# A minibinder against an SDR family oxidoreductase

The starting design is a 63-residue minibinder that lays a strand and a helix against an SDR family oxidoreductase from Pseudomonadota. The structures and all effects on binding described here come from computation, not experiment.

Target sequence: MRKENGVNRLSNKIAIVTGVLFGAKHAIPHLRKAGDGSIVNLSSIAGLIGVGGIAPYHASKGAVRLMSKNDAITYARENIRVNSLHPAYIWTPMVETYLRTTSPDVEAAKAAAGAAHPIGHMGEPDDVAWAVVWLASDEAKFVTGAKMVIDGGYTAR

Starting design: MIELYDAVIETEAKAIIFLHGFPEADARTLARSIANAIDKPVEMTFYNPKTGEELKEVEIEPA

Structure prediction before any mutation:
């Protein structure tokens, strides 16, 4: 353990872990009262493969994947399932804003970003939402500790 | 300058979705998509990603 004079550096590292742990800490008592539950942790393809650059992002998303597996084992007998979800690139307000501010032709930039996916385009928020709905449903009652990939084929290569 | 949050989305079906390091607009967009898919509101709570402090709680209605 390090002495706190780099409080912001240490706090950032603690906050990342604590943020994930705080979420589980708040959720578990409610799911126990209910007698069952489903936790879906948003990771990324960066939690499965390297894409180059952004090393801390990869570390955090990899941590999400392994913590999901540990929590799945920990809470299995309480009928609480825990799974991680691994999207590739999703067309979101942040991505749209970024492309509109950095490219003269947003549709061409969107298409170029999409071309990295064998399916030929980026995902949409609904693509993520349907995966969440299935993992939360009783149709997924035998699915826990899993990593679910929704990437348009990105990591299949 | 993009502010990032941790967030939790909760549904009536006892599903809990954890988001780490999301801009607020992206988190709201996902929550809306989930609410639309289930045709029911979801509860979403935002946290400071560094401290874990709860910042606000909102209900997201389907469109």
């Amino acid at each position: 353990m390090r002495k706190e004079n780099g409080v912001n550096r240490l706090s950032n590292k603690i906050a990342i872990v604590t943020g994930v742990l705080f979420g589980a800490k708040h959720a578990i008592p409610h799911l126990r009262k209910a007698g069952d539950g489903s936790i879906v942790n948003l990771s990324s393809i960066a939690g499965l493969i390297g894409v180059g650059g952004i090393a801390p992002y990869h570390a955090s998303k990899g941590a999400v994947r392994l913590m999901s597996k540990n929590d799945a084992i920990t809470y299995a007998r309480e009928n609480i399932r825990v799974n991680s979800l691994h999207p590739a690139y999703i067309w979101t307000p942040m991505v749209e804003t970024y492309l509109r501010t950095t490219s003269p032709d947003v549709e061409a930039a969107k298409a170029a970003a999409g071309a990295a996916h064998p399916i030929g385009h980026m995902g949409e928020p609904d693509d993520v939402a349907w995966a969440v709905v299935w993992l939360a449903s009783d149709e997924a009652k035998f699915v826990t500790g899993a990593k679910m990939v929704i990437d348009g084929g990105y990591t299949a290569r | 300058m993009i502010e990032l949050y941790d967030a939790v989305i909760e549904t009536e079906a006892k599903a809990i979705i954890f988001l780490h390091g999301f801009p607020e607009a992206d988190a709201r967009t996902l929550a809306r998509s989930i609410a639309n898919a289930i045709d029911k509101p979801v509860e979403m709570t935002f946290y400071n990603p560094k401290t874990g402090e709860e910042l606000k709680e909102v209900e997201i209605e389907p469109a």

The binder's strand 2 runs along a target strand, with K14, I16 and F18 forming backbone hydrogen bonds to the target's S38, V40 and L42. Its side chains rest on a largely hydrophobic surface, and K14 adds a salt bridge to target D36. Helix 1 of the binder extends from the target's T92, P93 and M94 to the helix spanning P125 to A136.

Each mutant is compared with the parent sequence, meaning the best design so far. All changes are in the binder.

## Strand 2 and helix 1

Together, A15L, I16L, F18T and S33N render the binder less potent in the prediction. The strand pairing survives, and L15 gains target S38, but L16 loses target L31. T18 forms a hydrogen bond to target N41 while giving up the ring's packing on A27, I39 and N41. On the helix, N33 lacks serine's hydrogen bond to target D126. Thinner hydrophobic packing is a plausible cause, though the four changes cannot be separated.

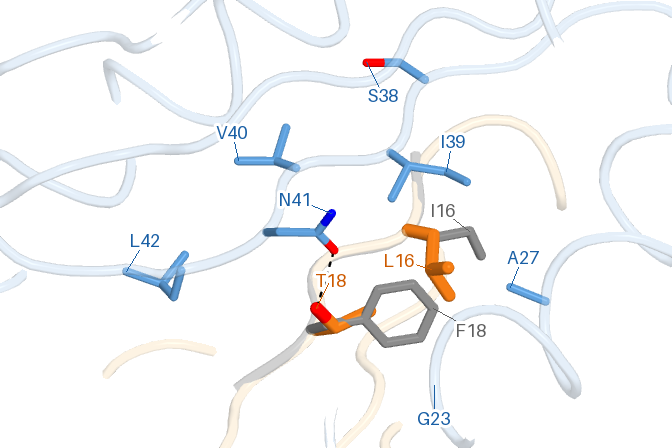
F18T and I16L beside target G23, A27 and S38 to L42, with old side chains in gray, new ones in orange and target residues in blue. The close-ups each come from a single predicted structure, whose polar contacts are dashed; the description keeps to bonds found in a majority of the models.

With D26A and S33A, modelled binding drops. Binder D26 packs on target T92 and M94, and forms hydrogen bonds to T92 and the M94 backbone. Alanine can make neither bond and only grazes M94, while binder A25 and T29 lose target P93. A33 keeps target P125 but loses D126. The helix thus gives up polar contacts at two points, and either loss could matter.

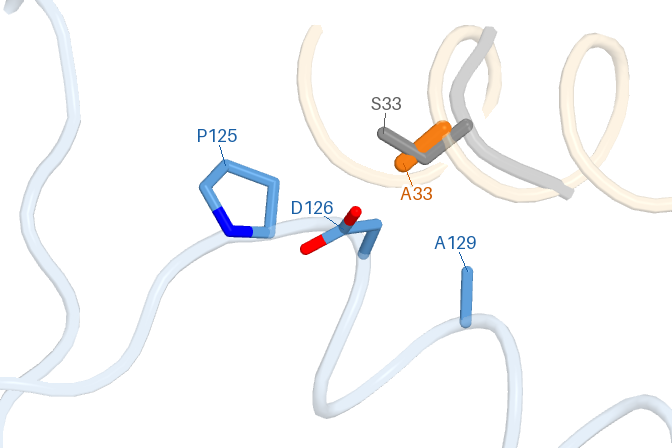
S33A near target P125, D126 and A129.

## The loops and the polar contacts

Next comes T51G, under which predicted binding holds about steady. The threonine sits in a loop and only brushes target F22, and glycine makes no lasting contact. There seems to be little here to lose.

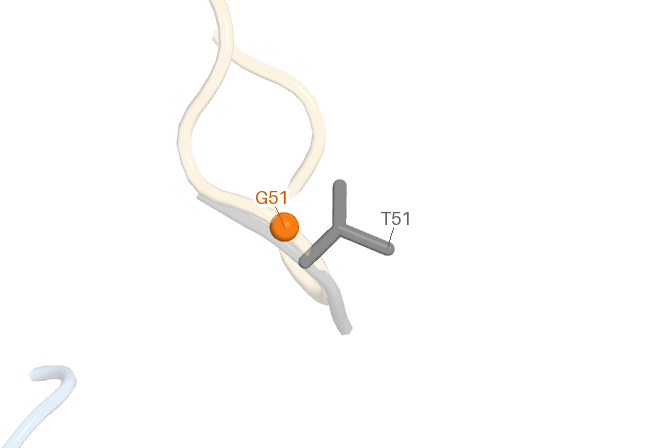
T51G, with no target residue close enough to draw.

The mutant carrying P23I, D26Y, I34V and P49L shows reduced binding in the model. It has no reliably predicted placement, so its contacts are unknown. In the parent sequence, P23 and D26 both meet target M94, I34 rests on target A129 and V132, and P49 is peripheral. Replacing the small carboxylate at 26 with a bulky ring is one possible source of trouble.

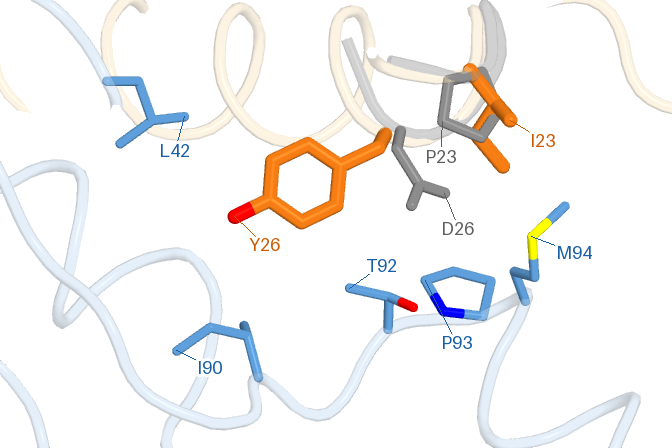
D26Y and P23I near target L42, I90, T92, P93 and M94.

K14G, F18P, H20K and V42N together greatly impair predicted binding. This complex is also too uncertain to read, but chemistry suggests a cause. Proline lacks the amide hydrogen needed for the full pairing of position 18 with target V40 and L42. Glycine at 14 cannot form the salt bridge, and lysine at 20 would bring a positive charge near target K61. Binder V42 had no regular contact to lose.

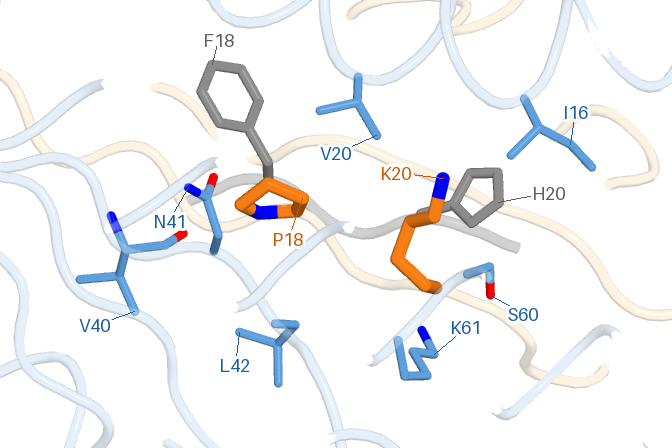
F18P and H20K laid onto the parent sequence's pose, near target V20, V40, N41, L42 and K61.

D26K alone renders the binder less potent, by computation. Lysine makes no sustained contact with the target, and binder A25 and T29 again come off target P93. A short carboxylate can accept a hydrogen bond from a backbone amide, whereas a long, positive side chain cannot. Aspartate therefore appears to fasten this end of the helix to the target.

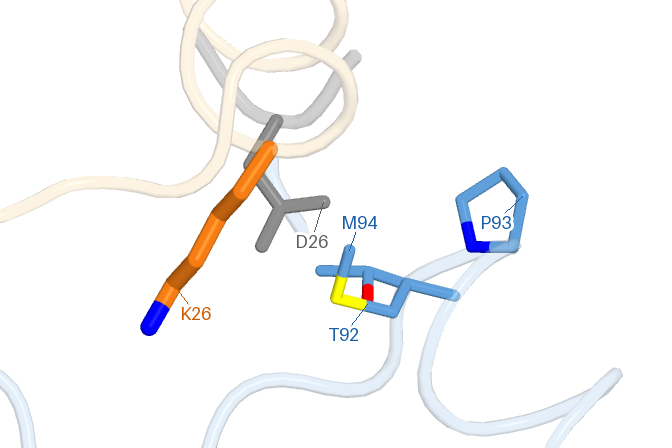
D26K beside target T92, P93 and M94.

With P49L alone, modelled binding rises. The loop proline only skims target A15, and leucine has no persistent contact at all, so the contacts do not explain the gain. The change is carried into the parent sequence.

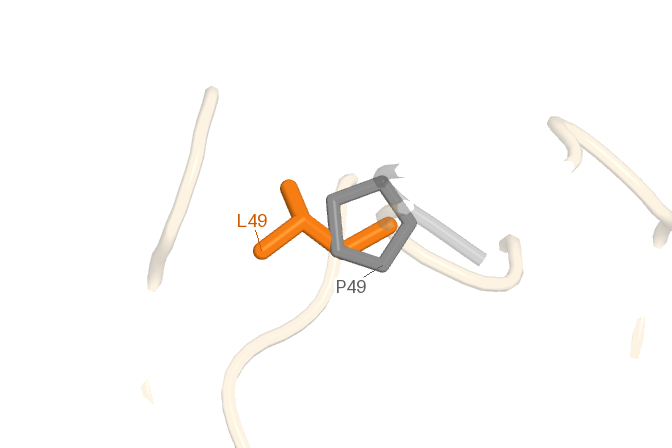
P49L, with no target residue within drawing range.

## The start of strand 2 and the far end of helix 1

The next changes are K14G, S33A, N36G and A37L, and predicted binding worsens. The binder shifts on the target. G14 loses both the salt bridge to target D36 and the backbone bond to S38, and A33 loses target D126. L37 reaches target A129 and V133 as well as W130, while position 36 stays clear of the interface. The broader helix contact may be too little to offset a loosened strand.

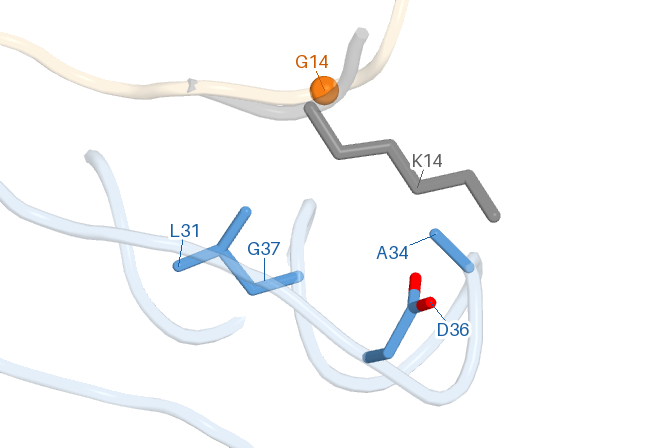
K14G near target L31, A34, D36 and G37.

The K14F, D26V, S33N and Y47L mutant shows sharply reduced binding in the model. No dependable arrangement of the complex emerges. Phenylalanine cannot make the salt bridge to target D36, nor can valine make aspartate's hydrogen bonds at target T92 and M94. Losing both anchors could account for the decline, although the changes near target D126 and H26, at binder positions 33 and 47, may contribute.

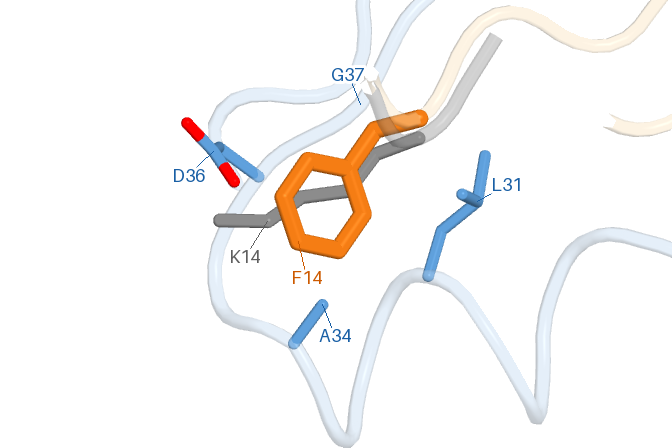
K14F laid onto the parent sequence's pose, near target L31, A34, D36 and G37.

I17Y, on its own, impairs predicted binding. In this parent sequence the isoleucine rests on target V132. Tyrosine keeps that contact and adds V40, L42 and L85, and binder Y47 settles against target H26. More contact need not mean a better fit: the ring may crowd this hydrophobic site, or bury its hydroxyl without a partner.

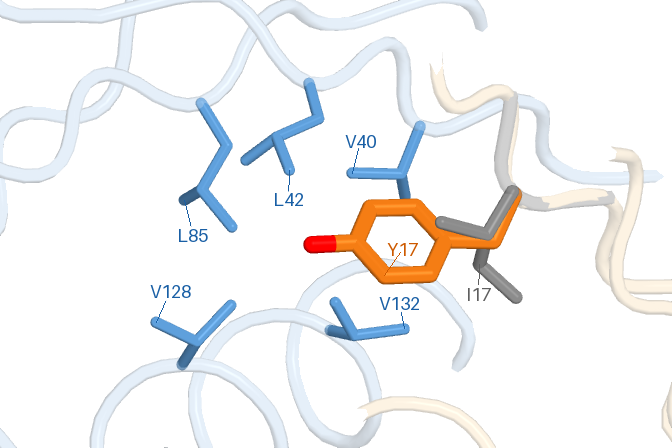
I17Y among target V40, L42, L85, V128 and V132.

A13I with S33A renders the binder more potent in the prediction. Just before strand 2, I13 reaches target A136, which the alanine did not, although binder A15 eases off that residue and binder I16 loses target I39. A33 keeps target P125 without the hydrogen bond to D126, so that bond appears dispensable. The new hydrophobic contact may explain the gain, but neither change is tested alone. Both join the parent sequence.

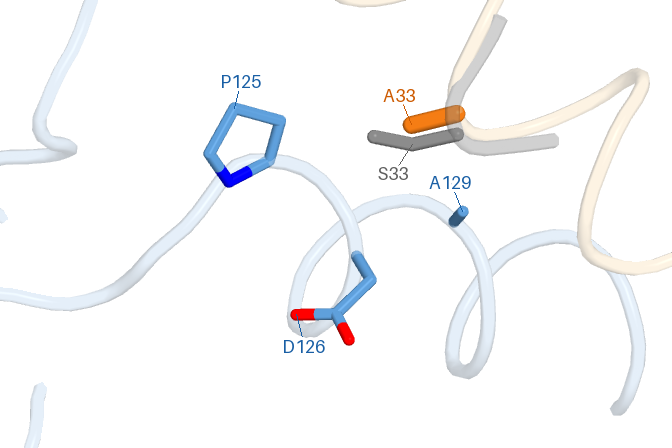
S33A facing target P125, D126 and A129.

## Around the target's L42

With F18L and D26Y, modelled binding drops. L18 preserves the backbone pairing and trades target V20 for A24 and I39. Y26 lies against target L42 and T92 but makes neither of aspartate's hydrogen bonds. Binder A25 and T29 lose target P93, despite a few contacts gained elsewhere. The same loss accompanied alanine and lysine at 26, which makes D26Y the likelier cause.

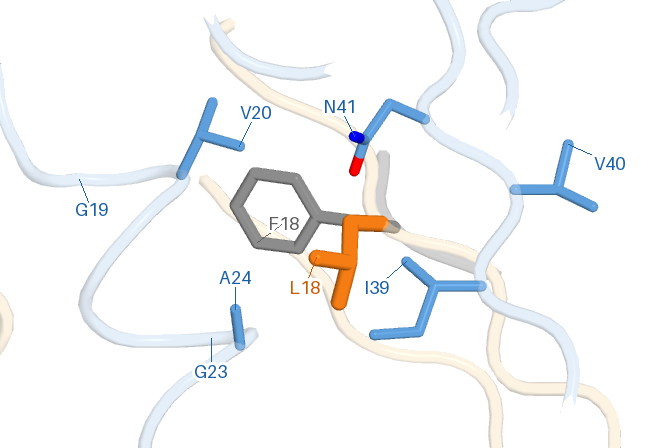
F18L near target V20, G23, A24, I39, V40 and N41.

For L19W with I34T, predicted binding worsens greatly. Tryptophan still meets target L42, but the binder moves and its I17 loses target V40. T34 keeps only a faint contact with target A129, where isoleucine covered both A129 and V132. A larger group on the strand and a more polar one on the helix may each disturb the hydrophobic fit.

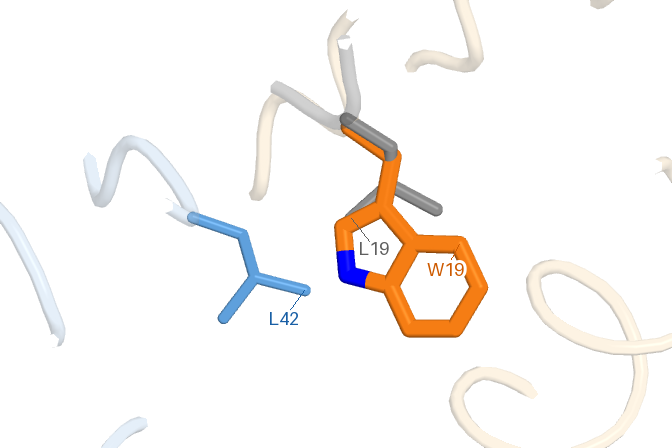
L19W beside target L42.

The P23A and L30Y mutant shows essentially unchanged binding in the model. Alanine takes over proline's contact with target M94. Y30 keeps leucine's contact with target V128 and extends to L42, I90, T92 and P125. There appears to be room for a ring here, but the pair brings no net benefit and is not retained.

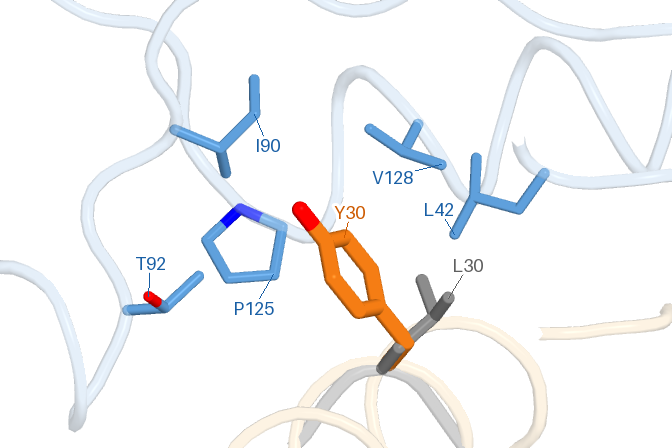
L30Y among target L42, I90, T92, P125 and V128.

H20S, F22M, P41G and E54D together impair predicted binding. S20 retains the backbone hydrogen bond to target K61 and adds another bond to that residue. However, M22 scarcely reaches target L42, on which the binder's phenylalanine rested. Positions 41 and 54 lie in loops and have no regular target contact before or after. The lost aromatic packing may outweigh the added bond, though the loop changes could also affect the fold.

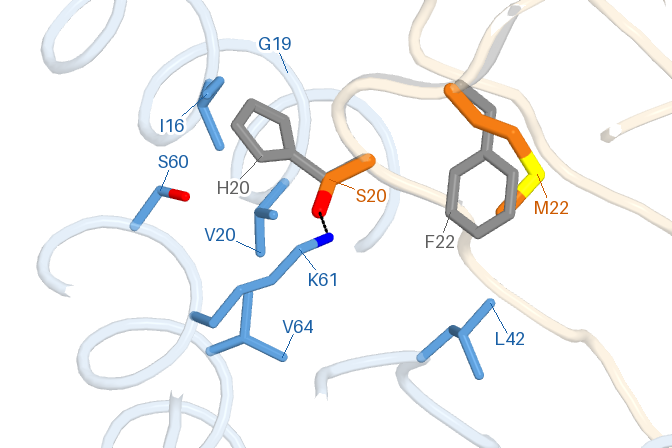
H20S and F22M near target V20, L42, S60, K61 and V64.

I13F, A15D, L19S and A25G render the binder far less potent, by computation. It shifts position, and its contacts fade widely: F13 loses target A136, S19 hardly meets L42, and G25 hardly meets P93. Binder I16 and F18 lose target A27 and N41, respectively. D15 brings a charge near target A136 and only grazes K13, so a poor match to the nonpolar surface probably adds to the lost packing.

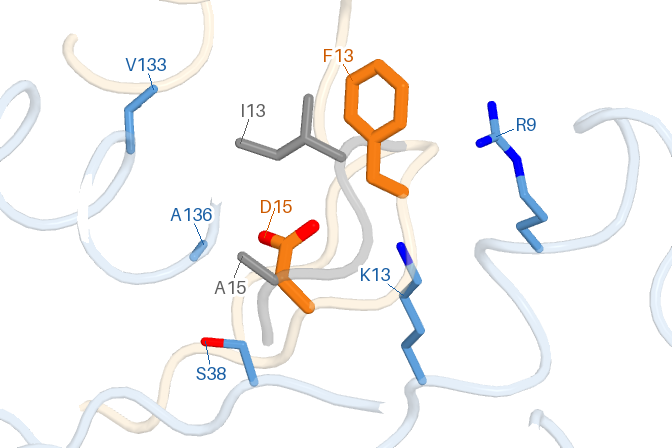
A15D and I13F near target R9, K13, S38, V133 and A136.

With L19V alone, modelled binding drops. Both side chains lie against target L42, so the contacts offer no clear explanation. Valine is shorter and may fill the space less well. Taken with the tryptophan and serine mutants, this suggests that leucine's size and shape suit the site.

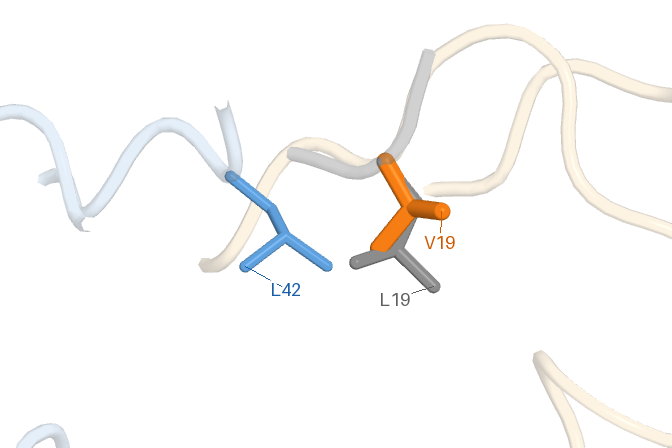
L19V beside target L42.

## The turn from strand 2 into helix 1

The next mutant combines E12D, F18L, H20Y and E43I, and predicted binding improves. Y20 keeps histidine's backbone bond to target K61, forms a hydrogen bond to N41, and packs against N41, V64 and M67. Tyrosine suits such a mixed site, offering both a broad ring and a hydroxyl. L18 maintains the strand pairing while exchanging target V20 for I39, and binder D6 and V8 now meet target F22. Positions 12 and 43 stay off the interface. Y20 is the most visible gain, but its share is not isolated. All four changes enter the parent sequence.

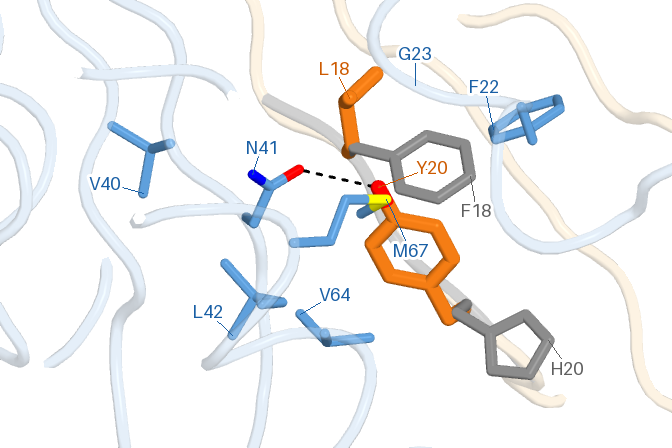
F18L and H20Y near target F22, G23, V40, N41, L42, V64 and M67.

The A25E mutant shows about the same binding in the model. Glutamate rests on target P93 as alanine did, with no new polar partner, while binder D6 and V8 lose target F22. Position 25 seems to tolerate a longer, charged side chain without profiting from it, and alanine stays.

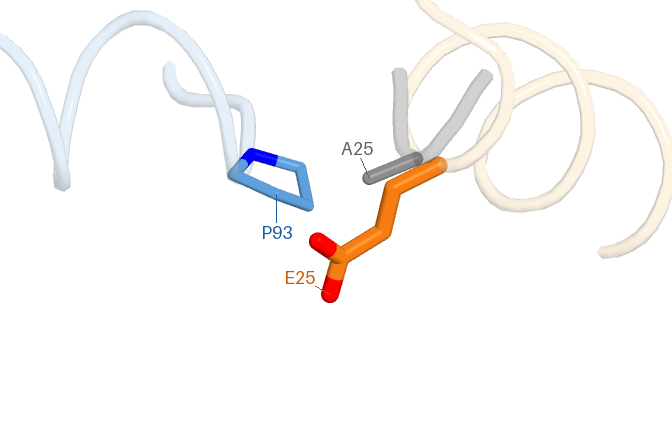
A25E beside target P93.

## What the target wants from a binder

The best design carries E12D, A13I, F18L, H20Y, S33A, E43I and P49L. It is predicted to bind far better than the starting design, with a confidently modelled interface.

Final design: MIELYDAVIETDIKAIILLYGFPEADARTLARAIANAIDKPVIMTFYNLKTGEELKEVEIEPA

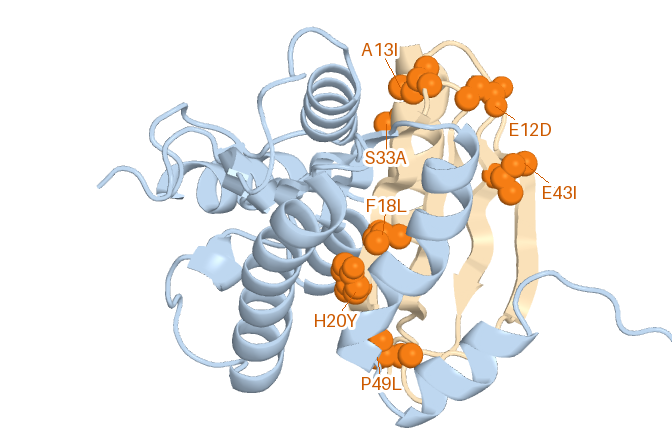
The final complex, with the target in pale blue, the binder in pale orange and side chains that differ from the start as orange spheres.

The predictions favor a strand paired through binder positions 14, 16 and 18 with the target's S38, V40 and L42. Lysine at 14 supplies the salt bridge to target D36. Hydrophobic side chains of moderate size line the strand: isoleucine at 13, 16 and 17, and leucine at 18 and 19. Toward its end, the favored design uses aromatic rings, with Y20 reaching target N41, V64 and M67, and binder F22 covering target L42. Of these strand preferences, only those at 17 and 19 rest on single changes.

On the helix, the predictions favor aspartate at 26 to bond with target T92 and M94, and a nonpolar face, including I34, against the target's P125 to V132. Positions 25, 30 and 33 appear more permissive. In the loops, position 51 tolerates glycine, and leucine at 49 helps for reasons the contacts do not reveal.

The predictions argue against replacing D26, putting tyrosine at 17 or shortening L19. With less certainty, because they come only in combinations, they also disfavor losing K14, proline in the paired strand, a charge at 15, tryptophan at 19 and a polar side chain at 34.